# Mutating a nanobody against a recombinase zinc beta ribbon protein

The target is a recombinase zinc beta ribbon domain-containing protein from Micromonosporaceae.

Target sequence: MGIMVTAQPRGSRSDPYFLRGLLYCGERRLVPVYSARSARYYACPNLRCRRLLVLAEEIEQLVWGRYVQLNADAADTVSRDRRRDALLTVLQGVRIGASLNDLDFSWRD

Starting nanobody, numbered sequentially along the chain: QVQLQESGGGLVQAGGSLRLSCAASGTLSKFENVGWYRQAPGKERELVAGIYLPDIIIYADSVKGRFTISRDNAKNTVYLQMNSLKPEDTAVYYCAVAGSSSSSSSDDNIYWGQGTQVTVSS

The two are predicted to dock like this:
């Protein structure tokens, strides 16, 4: 089940991980995790992955920033707890490459 | 190669506790990354907790505050203490170990245990 994008649940007002299910490292979907000190990450479930942990705030700012660049008027009215629903209308997923400067966005038609 | 054997699973009432153990057949300290995963019927295997070198400990959001992962290199064992268990925690639990991708080790595989069933009844 390599690159097929699965159906994504809608956002929850209490869910701080608005990219849940949307981030990939290679073919592996990243999963939301907490550290013992409450830092939020998206983690690769593959224990051998070079990019095991991605700081959630950092990748969320990058992905949301790209949405804003492409959808400025729509973005202006979107509160943080509605960002996931907004992203799901246009985005299938984001693959993270060699660094966070190397994001490959898969947009919906 | 290393073999992993989980133990400590079983049937427990909601609110109860279980401690899972994962005994390694070799030297556990050679593996920089360890994790516990679980798979419920009809669902994909999911990460539950991990210890990544040097000392990053992470937990899936669904188990934070209730589960504790630890490793004891002298005993070649990884543990998962599970408290305040819920029916939603019912799954087969697997431990896994790997070296980091930055290591020059001779082994680039992830090693998995056979799994241990945890069933939480209401």
């Amino acid at each position: 089940m390599g690159i097929m994008v699965t159906a994504q649940p809608r956002g929850s007002r209490s869910d701080p991980y608005f990219l849940r299910g949307l981030l990939y490292c290679g073919e592996r979907r990243l999963v939301p995790v907490y550290s013992a000190r409450s830092a939020r990450y998206y983690a690769c479930p593959n224990l051998r992955c070079r990019r095991l942990l991605v700081l959630a705030e950092e990748i969320e700012q990058l992905v949301w920033g790209r949405y804003v660049q492409l959808n400025a008027d729509a973005a202006d009215t979107v509160s943080r707890d509605r960002r996931r629903d907004a992203l799901l209308t246009v985005l299938q997923g984001v693959r993270i490459g060699a660094s966070l400067n190397d994001l490959d966005f898969s947009w919906r038609d | 190669q290393v073999q992993l054997q989980e133990s400590g699973g079983g049937l427990v009432q909601a609110g109860g506790s279980l401690r899972l153990s994962c005994a390694a057949s070799g030297t556990l300290s050679k593996f920089e990354n360890v994790g516990w995963y679980r798979q419920a019927p009809g669902k994909e295997r999911e990460l539950v907790a991990g210890i990544y070198l040097p000392d990053i400990i992470i937990y899936a959001d669904s188990v934070k505050g209730r589960f504790t992962i630890s490793r004891d290199n002298a005993k070649n064992t990884v543990y998962l203490q599970m408290n305040s268990l819920k029916p939603e925690d019912t799954a087969v639990y697997y431990c896994a170990v790997a070296g980091s991708s930055s290591s020059s080790s001779s082994d680039d595989n992830i090693y998995w245990g056979q799994g241990t069933q945890v069933t939480v009844s209401s």

All structures and binding outcomes here are computed predictions, not laboratory measurements.

## 1. I56L and S106A

Q: Binder I56, in CDR2, rests against target L53, while S106, in CDR3, has no steady contact. Should I worry that I56L with S106A might wreck binding?

A: No, predicted binding improves, and this variant becomes the baseline. L56 still meets target L53, A106 stays free, and binder Y52 and I58 shed some packing. These contacts don't explain the gain.

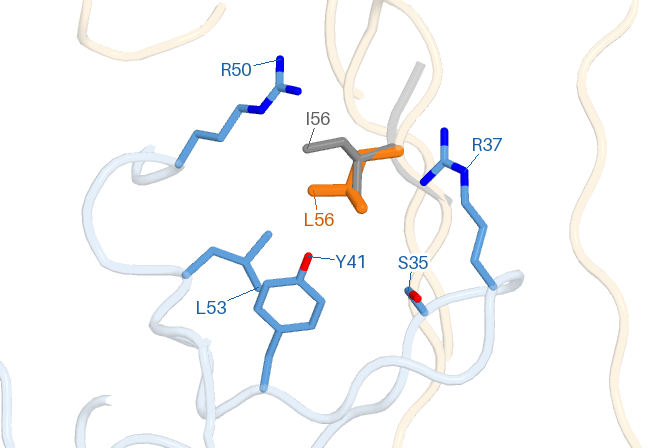
I56L near target S35, Y41 and L53, with the old side chain gray, the new one orange and target residues blue. In every panel, a dashed line is a polar contact in that particular model; the description keeps to bonds found in a majority of the models.

## 2. L53N and A98T

Q: Binder L53, in CDR2, has no lasting contact, while A98, in CDR3, nestles against target L47 and R48. Does L53N with A98T make a weaker or stronger partner?

A: Much weaker, the prediction says. N53 stays unengaged and T98 touches only target L47. Binder N33 and G99 lose their hydrogen bonds to target L47 and R48, respectively. Branched threonine may crowd this spot, though L53N could contribute.

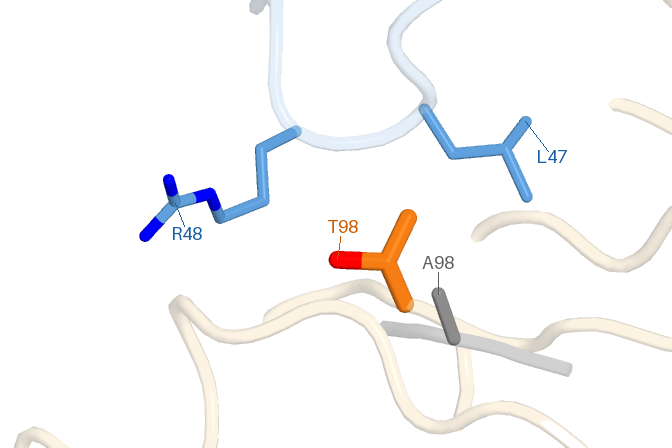
A98T beside target L47 and R48.

## 3. P54Y and I110V

Q: Binder P54, in CDR2, has no steady partner, and I110, in CDR3, lies against target L47 and R48. Is P54Y with I110V beneficial, detrimental or neutral?

A: Neutral, as modelled, so the baseline stays. Y54 finds no partner either, and V110 keeps isoleucine's contacts, suggesting that a slightly smaller hydrophobic side chain suffices.

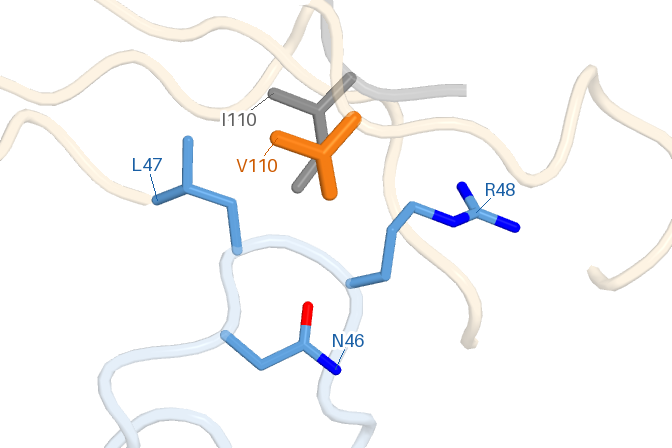
I110V beside target N46, L47 and R48.

## 4. S100E

Q: The backbone of binder S100, in CDR3, hydrogen-bonds to target R48. Does S100E reduce affinity?

A: No, predicted affinity is about the same, and the baseline stands. E100 disengages and binder G99 loses its bond to R48, but binder E32 gains a salt bridge with target R50, which may compensate.

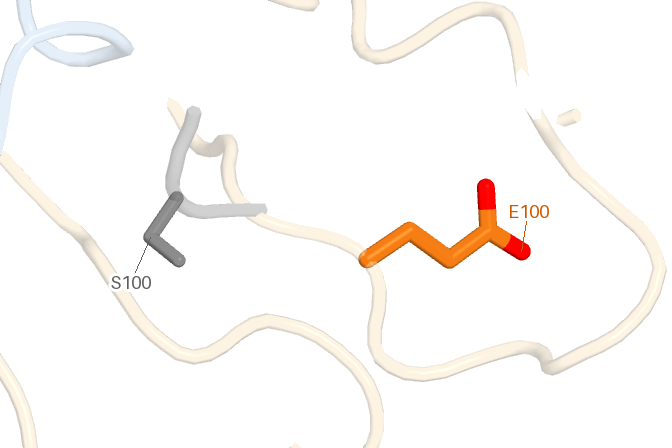
S100E, with the old binder laid onto the new pose and no target residue close enough to draw.

## 5. G99W and S100Y

Q: Binder G99 and S100 both offer backbone hydrogen bonds to target R48. With G99W and S100Y, does the nanobody hold on as well as before?

A: No, it is predicted to hold on far less well. Both positions lose those bonds: W99 has no stable contact, and Y100 leans on target R50. The bulky rings probably prevent the loop from closing around R48.

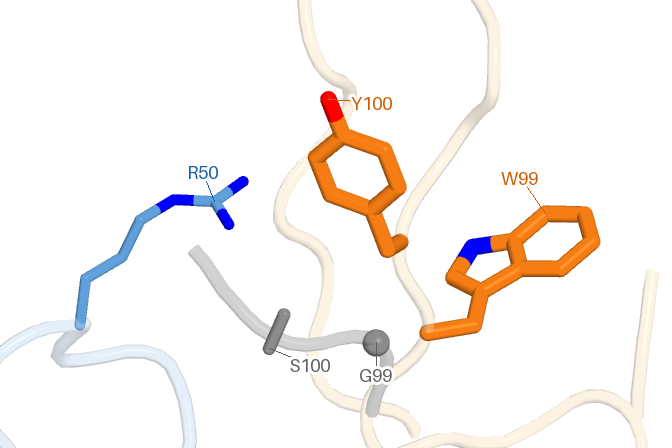
G99W and S100Y with target R50, the old binder laid onto the new pose.

## 6. N109V

Q: Binder N109, in CDR3, only grazes target R48. Does N109V enhance binding?

A: No, it reduces computed binding. V109 grazes R48 too, so the contacts offer no explanation. Perhaps a hydrophobic, beta-branched residue suits the loop poorly here.

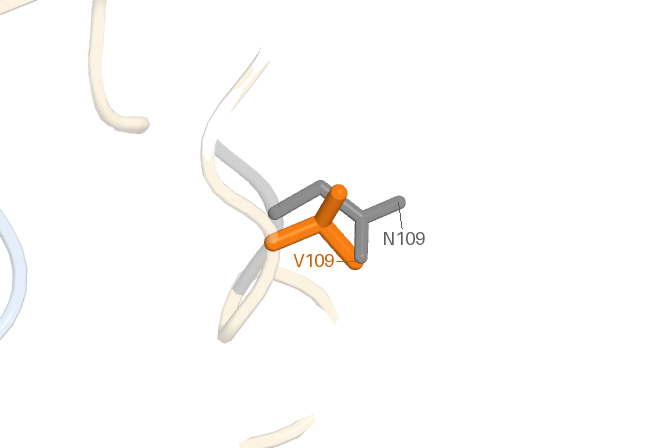
N109V, with no target residue close enough to draw.

## 7. D55A and N109Q

Q: Binder D55, in CDR2, has no regular contact, and N109 sits at the fringe of target R48. Could D55A with N109Q damage binding?

A: They seem to leave predicted binding alone, and neither is kept. A55 remains unengaged and Q109 stays at the fringe. Glutamine preserves the polar amide, which may be why it is tolerated.

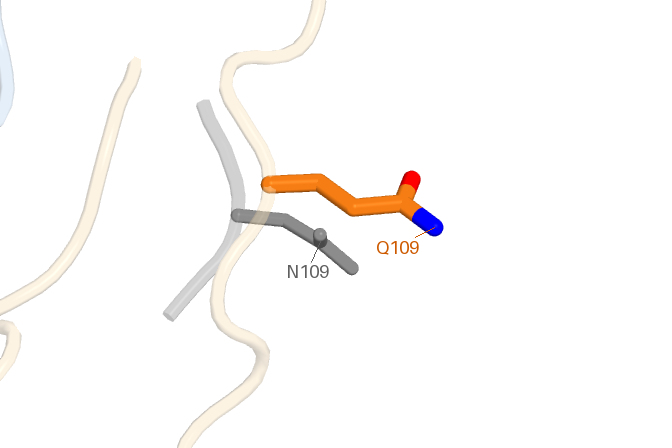
N109Q, with no target residue near enough to show.

## 8. Y59V and A96L

Q: Binder Y59, in CDR2, pairs backbones with target Y34 and packs against it. A96, at the base of CDR3, brushes target L47. Does Y59V with A96L give a weaker or stronger partner?

A: Far weaker, it appears from the prediction. No reliable bound arrangement emerges, so there are no new contacts to read, and this variant alone cannot say which mutation is responsible.

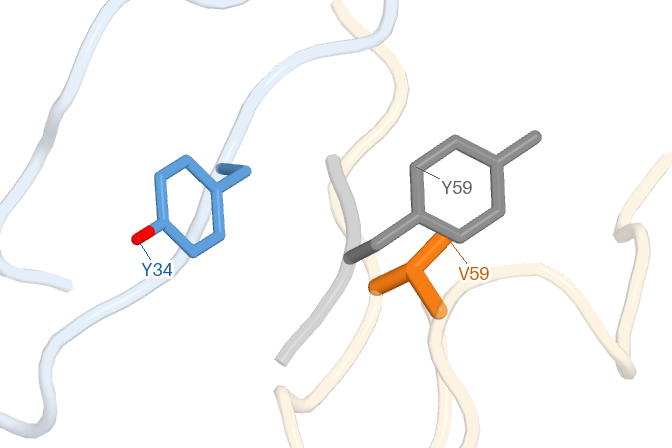
Y59V beside target Y34.

## 9. Y52F and S101E

Q: Binder Y52, in CDR2, sits against target L47, while S101, in CDR3, skims target R48, C49 and R50. Which label fits Y52F with S101E: beneficial, detrimental or neutral?

A: Neutral is the prediction, so the baseline is unchanged. F52 touches target L47 and L52, suggesting the ring matters more than the hydroxyl. E101 settles against target R48 without forming a salt bridge.

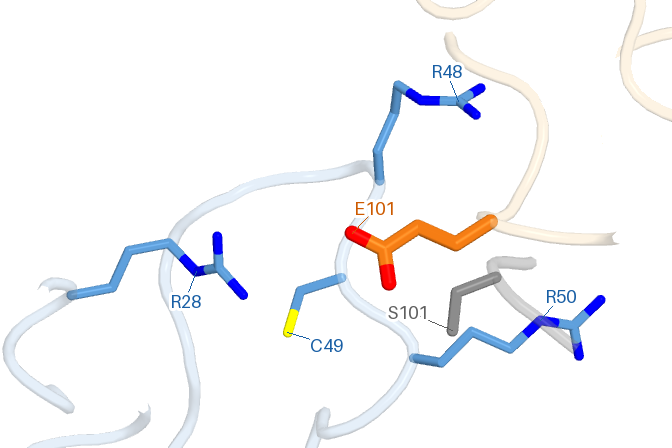
S101E among target R28, R48, C49 and R50.

## 10. Y59V

Q: Binder Y59 meets target Y34 through both backbone hydrogen bonding and packing. Does Y59V alone reduce affinity?

A: No, it raises predicted affinity and joins the baseline. V59 keeps both interactions, while binder Y37 gains packing with target P45 and L47, and binder Y52 with target L53. Valine favors beta strands, which may help the backbones pair. This also points to A96L as the trouble in variant 8.

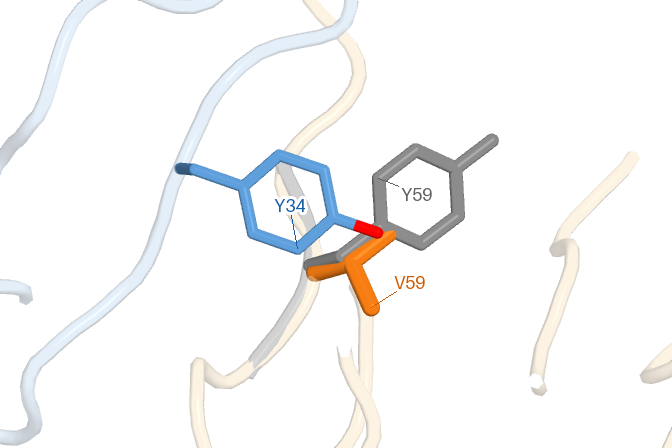
Y59V on its own, next to target Y34.

## 11. A96F and S100D

Q: Binder A96 lightly touches target L47, and the S100 backbone bonds to target R48. Does the A96F and S100D variant hold on as well as the baseline?

A: No, its predicted grip is far poorer, with no trustworthy binding pose. Since position 100 tolerated another acidic residue, and A96L also coincided with a collapse, bulk at 96 is the likelier cause.

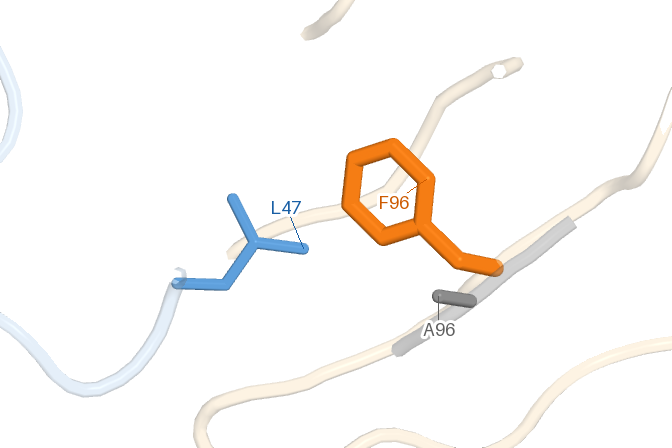
A96F near target L47.

## 12. A98G and D107L

Q: Binder A98 fits against target L47 and R48, and the backbone of D107, in CDR3, hydrogen-bonds to R48. Do A98G and D107L enhance binding?

A: No, modelled binding falls sharply. G98 only brushes target L47, and L107 hardly reaches R48. Binder G99 and S100 lose their bonds to R48, though binder D108 gains one. Losing alanine's methyl, aspartate's charge or both may unsettle the loop.

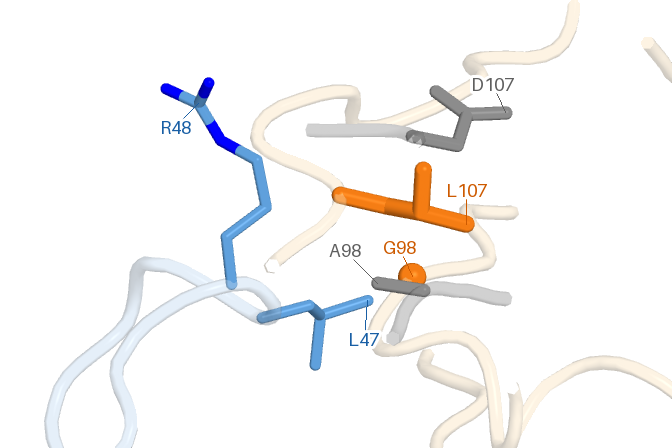
A98G and D107L with target L47 and R48.

## 13. Y52F and I57P

Q: Binder Y52 now contacts target L47, L52 and L53, while I57, also in CDR2, pairs backbones with target A36. Should I fear for binding with Y52F and I57P?

A: No, they are predicted to enhance it, and both enter the baseline. F52 keeps the leucine contacts and P57 keeps the backbone bond, presumably through its carbonyl. Binder L56 shifts from target L53 to Y41, and binder N33 reaches target L52. Proline may stiffen CDR2 in a useful shape, but I57P is never tested alone.

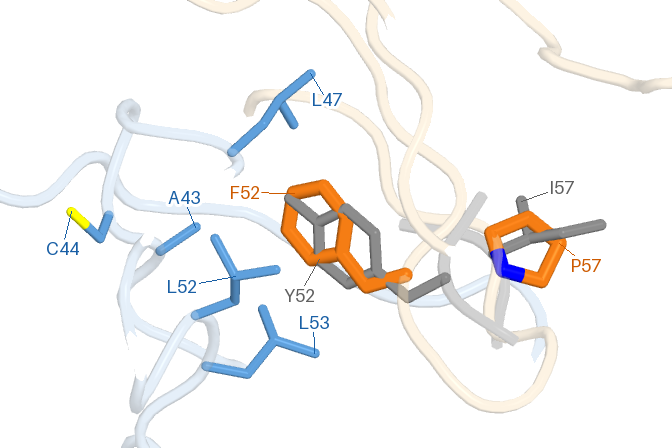
Y52F and I57P, with target A43, C44, L47, L52 and L53.

## 14. I58V and N109K

Q: Binder I58, in CDR2, lies along target V33, Y34 and S35, and N109 just brushes target R48. Is the I58V and N109K variant a weaker or stronger partner?

A: Apparently neither, going by the prediction, so the baseline holds. V58 keeps those contacts and adds target L53, while K109 remains peripheral. Like isoleucine, valine is beta-branched, which probably suits this strand.

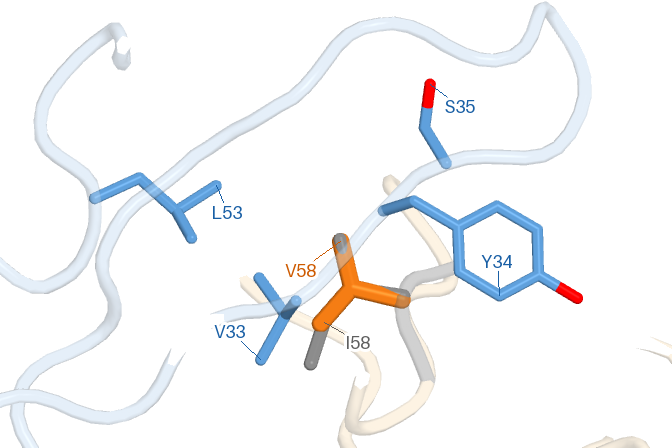
I58V against target V33, Y34, S35 and L53.

## 15. P57F and I58L

Q: Binder P57 bonds to the backbone of target A36, and I58 covers target V33, Y34 and S35. Is P57F with I58L beneficial, detrimental or neutral?

A: Detrimental, as computed. F57 loses the backbone bond and only skims the target, while L58 gives up target Y34 and gains Y41 and L53. Either mutation could be disturbing the strand pairing.

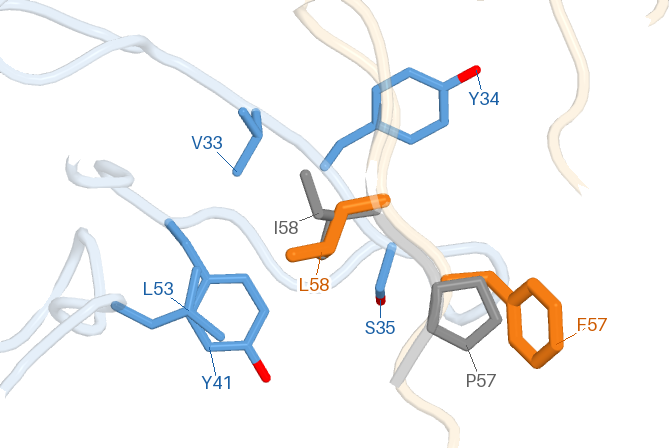
P57F and I58L with target V33, Y34, S35, Y41 and L53.

## 16. V34M and I58V

Q: Binder V34, in CDR1, has marginal contact with target L47, and I58 runs along target V33 to S35. Do V34M and I58V reduce affinity?

A: No, predicted affinity stays about level, and neither is adopted. M34 remains marginal and V58 again adds target L53. Binder D107 loses its bond to target R48, at little apparent net cost.

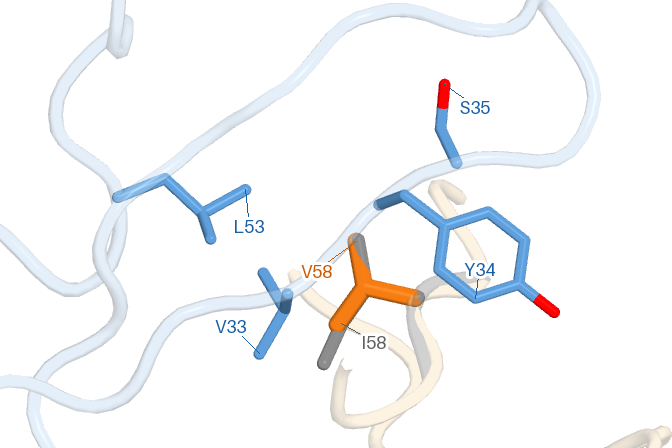
I58V alongside target V33, Y34, S35 and L53.

## What this target wants

The best design is variant 13, which carries Y52F, I56L, I57P, Y59V and S106A. It is predicted to bind far better than the start, with a confidently modelled interface.

Final sequence: QVQLQESGGGLVQAGGSLRLSCAASGTLSKFENVGWYRQAPGKERELVAGIFLPDLPIVADSVKGRFTISRDNAKNTVYLQMNSLKPEDTAVYYCAVAGSSSSSSADDNIYWGQGTQVTVSS

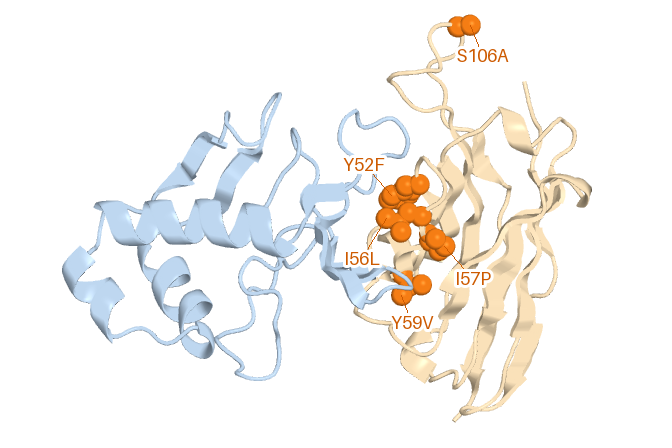
The final complex, with the target pale blue, the binder pale orange and side chains that differ from the start as orange spheres.

The predictions favor a CDR2 that pairs backbones with target Y34 and A36. On the binder, that means valine at 59, a beta-branched hydrophobic residue at 58, and proline at 57 together with phenylalanine at 52, whose ring meets target L47, L52 and L53. Binder L56 covers target S35 and Y41, and framework D61 forms a salt bridge with target R20.

The other anchor is the target's P45 to R50 loop. Binder N33 and Y37 hydrogen-bond to its backbone, A98 and I110 pack against target L47 and R48, and the backbones of binder 99, 100 and 107 hold R48. Here the predictions favor alanine at 96 and 98, glycine at 99, isoleucine or valine at 110, and a polar residue at 109.

They disfavor bulk at binder 96, paired aromatics at 99 and 100, valine at 109, and P57F with I58L, although much of this evidence comes from double mutations. Acidic residues added at 100 or 101 bring no predicted gain despite the nearby target arginines, suggesting that backbone fit matters more here than extra charge.